The target is a bacterial DUF3088 domain-containing protein.

Target sequence: MRDTLYVLRPGFSDKGAVWFCPYSAQVIGLLTYYPRLRETLDVVELDFMKPRYPVATLLGEDHQSLPVLVLGAGSPSSAKDVHVEEAGGVRYVSKTIEILRYLAATRGLPAPH

Starting minibinder sequence: SRERLLRRYIRALIRAYKRGDEERIVRLLEEAARELGVSPLEALAALAMEFEEIRAKEPSEELERAWREISRILREYLARLAR

Every structure and effect described here comes from computational prediction, and no binding was measured.

## E52D

What happens when the binder's E52, on helix 3, is shortened to aspartate? E52D is predicted to improve binding. The glutamate packs against the target's Y53 but also lies near the target's D47, another negative charge. Aspartate keeps the packing without that close approach, which probably eases repulsion. This mutant becomes the current lead.

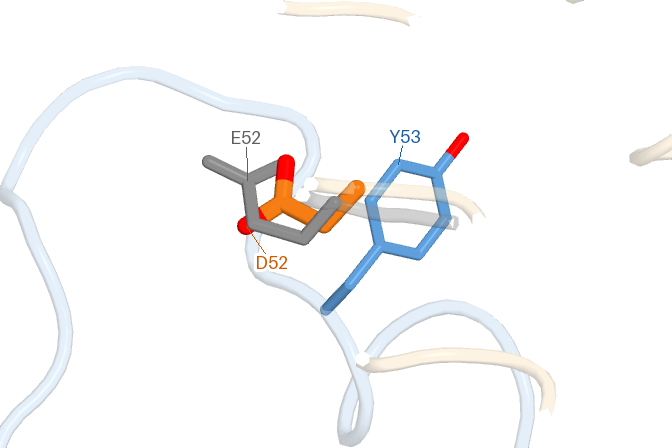
E52D beside the target's Y53, with the old side chain in gray, the new one in orange and target residues in blue. The close-ups each come from a single predicted structure, whose polar contacts are dashed; the description keeps to bonds found in a majority of the models.

## S71T

How does threonine fare in place of S71 on helix 4? S71T is predicted to be deleterious, and serine stays. Both residues rest against the target's T57, so the contacts leave the loss unexplained.

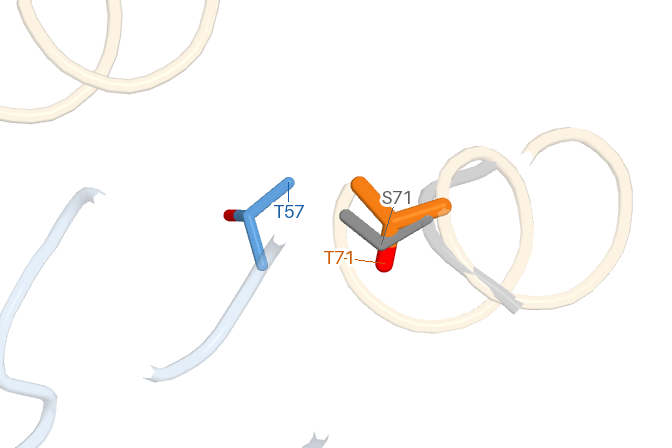
S71T next to the target's T57.

## R75Q

Can glutamine stand in for R75 on helix 4? With R75Q, predicted affinity falls sharply. Arginine hydrogen-bonds to the backbone of the target's T57 and lies against L58 and L59. Glutamine bonds to the L58 backbone instead and loses the packing, while the binder's S71 gains a hydrogen bond to T57. These new bonds apparently cannot replace the long arginine side chain, which is retained.

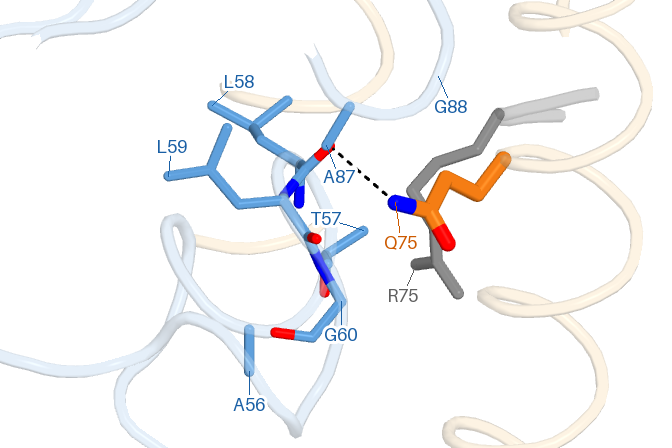
R75Q with the target's A56 through G60, A87 and G88.

## L13M

Does methionine at position 13, on helix 1, make a difference? L13M is predicted to be neutral. Neither side chain stays in touch with the target, and the current lead is unchanged.

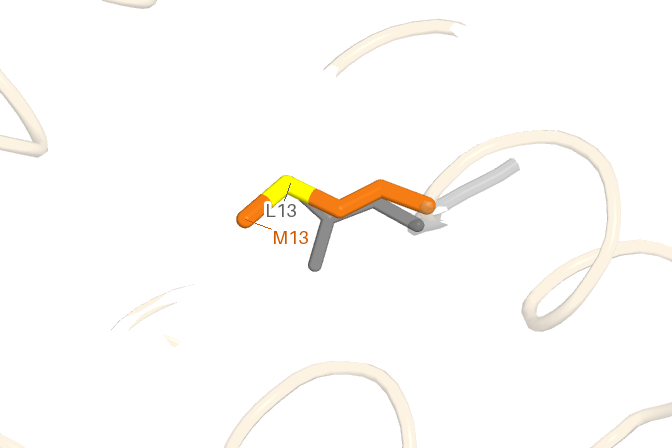
L13M, with no target residue near enough to draw.

## A48D+R55Q+W67F+R68D

What if helices 3 and 4 change together? A48D+R55Q+W67F+R68D is predicted to impair binding severely and is discarded. In the current lead, A48 sits against the target's P54 and T57, and R55 contacts P51 and Y53. W67 packs on Y53 and hydrogen-bonds to T57, while R68 forms a salt bridge with the target's E61.

The mutant cannot be placed reliably on the target, so its contacts are unknown. Phenylalanine lacks tryptophan's hydrogen-bond donor, and D68 could repel E61, but no single mutation can be blamed.

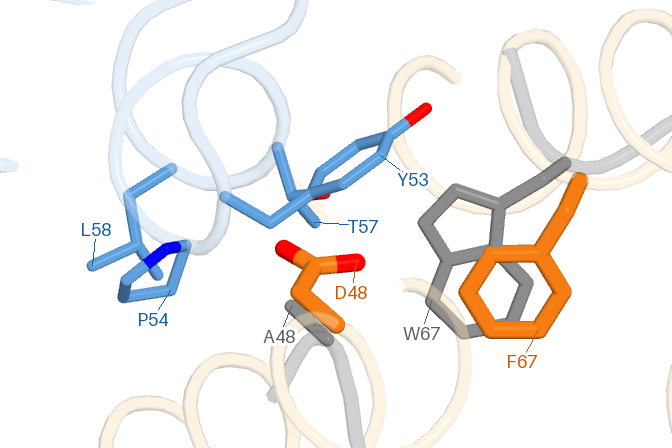
A48D and W67F overlaid on the earlier design's pose, with the target's Y53, P54, T57 and L58.

## R75W

How does an aromatic ring do at position 75? The R75W mutant is predicted to bind far more weakly, and arginine stays. No dependable binding arrangement emerges. A rigid ring may be unable to copy the way arginine reaches the target's T57 backbone while lying along L58 and L59.

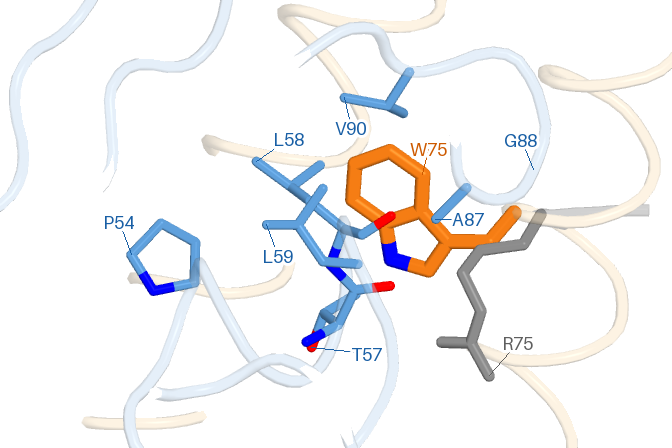
R75W superimposed on the earlier design's pose, near the target's P54, T57, L58, L59, A87, G88 and V90.

## R55K

Are arginine and lysine interchangeable at position 55 on helix 3? R55K is predicted to impair binding and is dropped. Arginine hydrogen-bonds to the backbone of the target's P51 and packs against P51 and Y53, whereas lysine keeps only the Y53 contact. Hydrogen bonds from the binder's E42 to the target's M1 and from its E64 to Y53 also disappear. Since the charge is unchanged, arginine's reach and flat guanidinium group seem to matter.

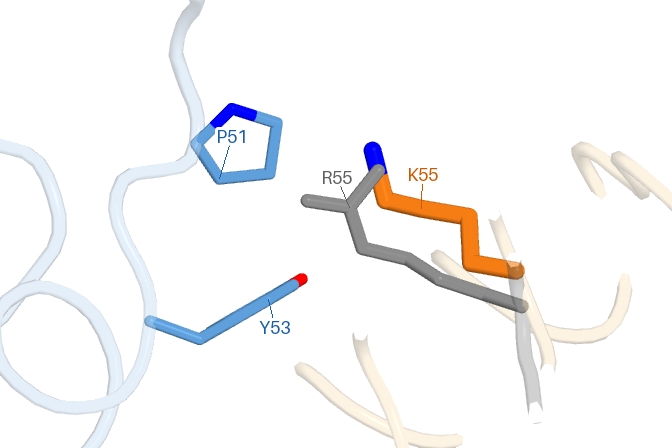
R55K beside the target's P51 and Y53.

## A56K

What does lysine do in place of A56 on helix 3? A56K is predicted to be beneficial. Alanine makes no lasting contact, but lysine reaches the target's D47 and forms a salt bridge. That pairing appears to outweigh the loss of the hydrogen bond from the binder's E42 to the target's M1 backbone. The current lead now carries E52D+A56K.

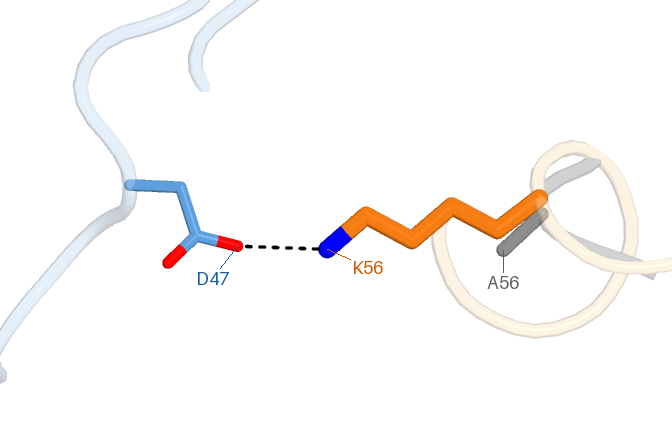
A56K and the target's D47.

## A45L

What comes of enlarging A45, on helix 3, to leucine? Predicted affinity falls with A45L, so alanine is kept. Both residues touch the target's P54 and L58. Elsewhere, the binder's R75 gains packing with L59, but its R55 no longer packs on P51 and its A79 loses a backbone hydrogen bond to G88. The extra bulk may shift how the binder sits.

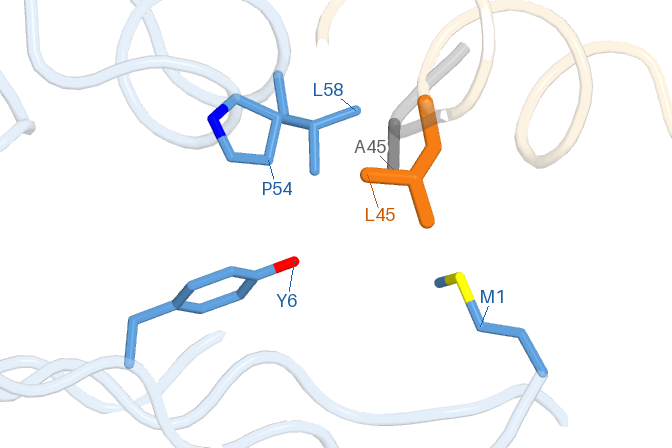
A45L among the target's M1, Y6, P54 and L58.

## R75T

How does a short polar residue behave at position 75? R75T is predicted to be strongly deleterious and is set aside. Threonine only grazes the target's T57, L58 and G88, giving up arginine's backbone hydrogen bond and its packing on L58. Taken with glutamine and tryptophan, this suggests that the site needs length, flexibility and a hydrogen-bonding tip together.

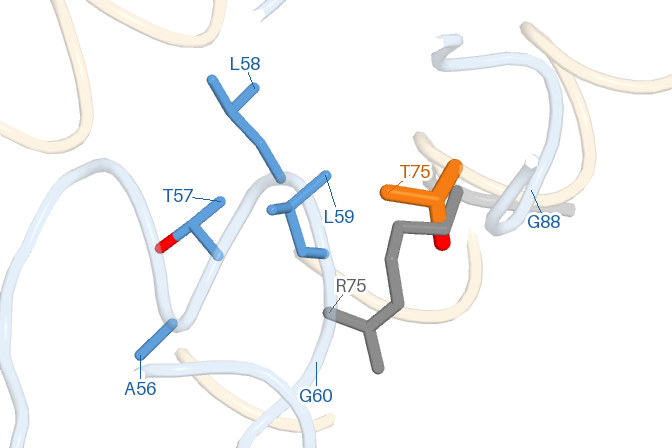
R75T with the target's A56 through G60 and G88.

## A48N

What is the effect of asparagine at position 48 on helix 3? A48N is predicted to weaken binding greatly, and alanine remains. Its methyl group nestles against the target's P54 and T57, whereas the mutant finds no trustworthy placement. A larger, polar group probably fits this close contact poorly.

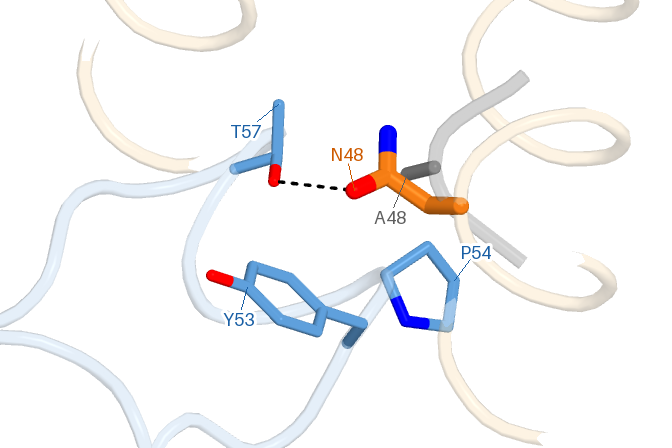
A48N near the target's Y53, P54 and T57.

## S39D

What about aspartate at position 39, in the loop before helix 3? The S39D mutant is predicted to bind more tightly. Serine only brushes the target's M1, while aspartate packs against it and hydrogen-bonds to its backbone. A carboxylate is a good acceptor, which likely helps secure this edge of the interface. S39D joins the current lead.

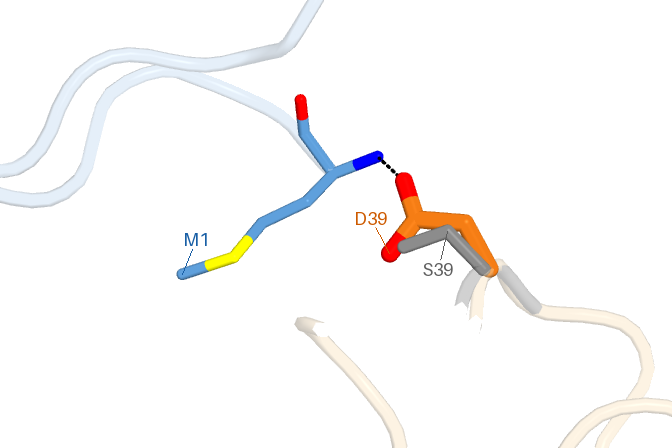
S39D beside the target's M1.

## A48I

How does a larger hydrophobic residue fare at position 48? A48I is predicted to impair binding heavily and is not kept. Isoleucine adds the target's Y53 and L58 to alanine's partners, P54 and T57, and the binder's R75 gains a hydrogen bond to the L58 backbone.

However, the binder's D39 loses its hydrogen bond to M1, L44 leaves T57, and A45 leaves L58. The binder's E42 also ends up near the target's like-charged D42. As both asparagine and isoleucine do poorly, size is the likely problem.

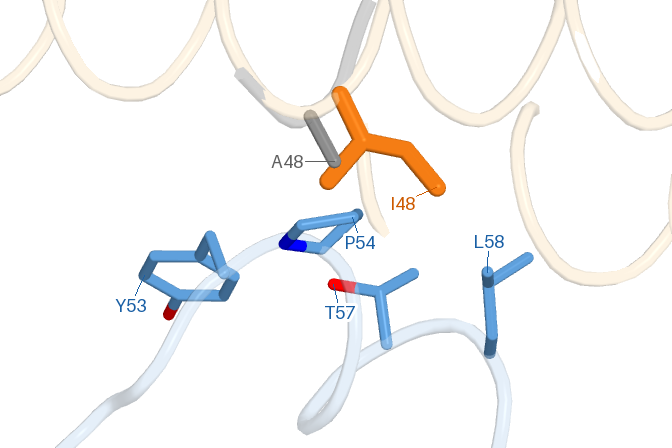
A48I among the target's Y53, P54, T57 and L58.

## R15E+E23R+P40L+Y77H

What follows from one mutation on each of the binder's helices? With R15E+E23R+P40L+Y77H, predicted affinity rises, and the whole set enters the current lead. None of these positions holds a steady contact with the target before or after, so the contacts offer no explanation. An effect on the binder's own fold is possible, but no individual mutation can be credited.

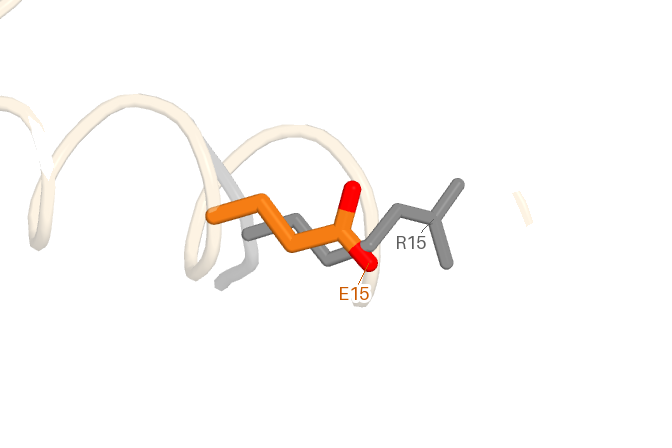
R15E, with no target residue close enough to show.

## L44M

Can methionine take the place of L44 on helix 3? L44M is predicted to leave binding about the same, and leucine stays. Both hydrophobic side chains pack against the target's T57 and L58. The binder's R75 gains a hydrogen bond to the target's A56 backbone, without evident benefit.

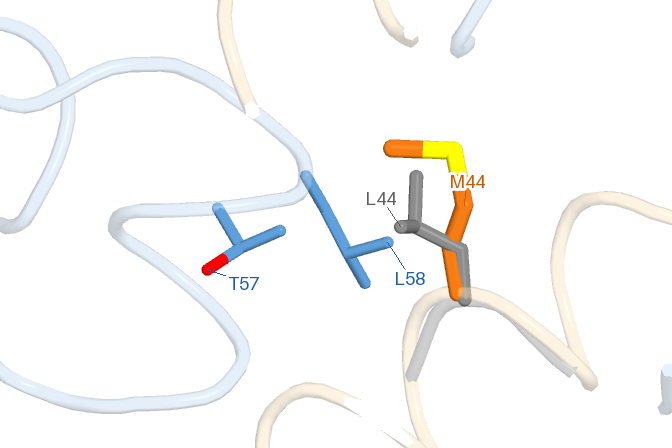
L44M against the target's T57 and L58.

## D39I

What happens when loop residue D39 becomes isoleucine? D39I is predicted to be deleterious, so aspartate is retained. Isoleucine cannot hydrogen-bond through its side chain and hardly reaches the target's M1. The binder's E42 picks up a bond to the M1 backbone and its R75 touches G60, but A45 loses P54 and A79 loses its backbone bond to G88. As with serine, the comparison suggests that this position favors a carboxylate.

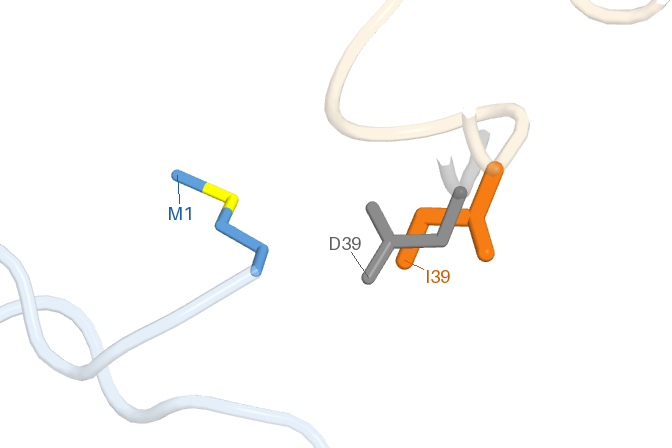
D39I next to the target's M1.

## What the target wants from a binder

The best design carries R15E+E23R+S39D+P40L+E52D+A56K+Y77H. It is predicted to bind far more tightly than the starting design, with a confidently modelled interface.

Its sequence is: SRERLLRRYIRALIEAYKRGDERRIVRLLEEAARELGVDLLEALAALAMEFDEIRKKEPSEELERAWREISRILREHLARLAR

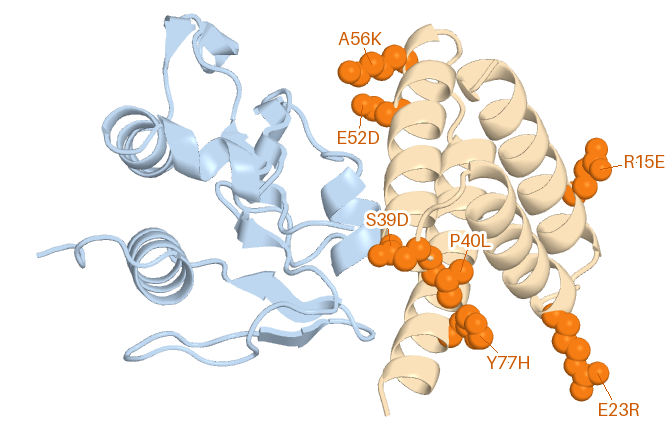
The final complex, with the target in pale blue, the binder in pale orange and side chains that differ from the start as orange spheres.

The predictions favor a close fit of helices 3 and 4 against the target's stretch from P51 to L59. Binder positions 45 and 48 do best as alanine, while 44 accepts leucine or methionine and 71 prefers serine to threonine. Arginine is favored at 55 and 75, where it combines packing with a hydrogen bond to the target's backbone. The binder's F51, E64 and W67 engage Y53, and its R68 pairs with E61, though none was tested alone.

At the edges, the predictions favor aspartate at 39 for the target's M1, and the shorter acid at 52 with lysine at 56 to suit the target's D47. They argue against added bulk at 45 or 48, replacing R55 or R75, isoleucine at 39, and an acidic side chain reaching toward D47.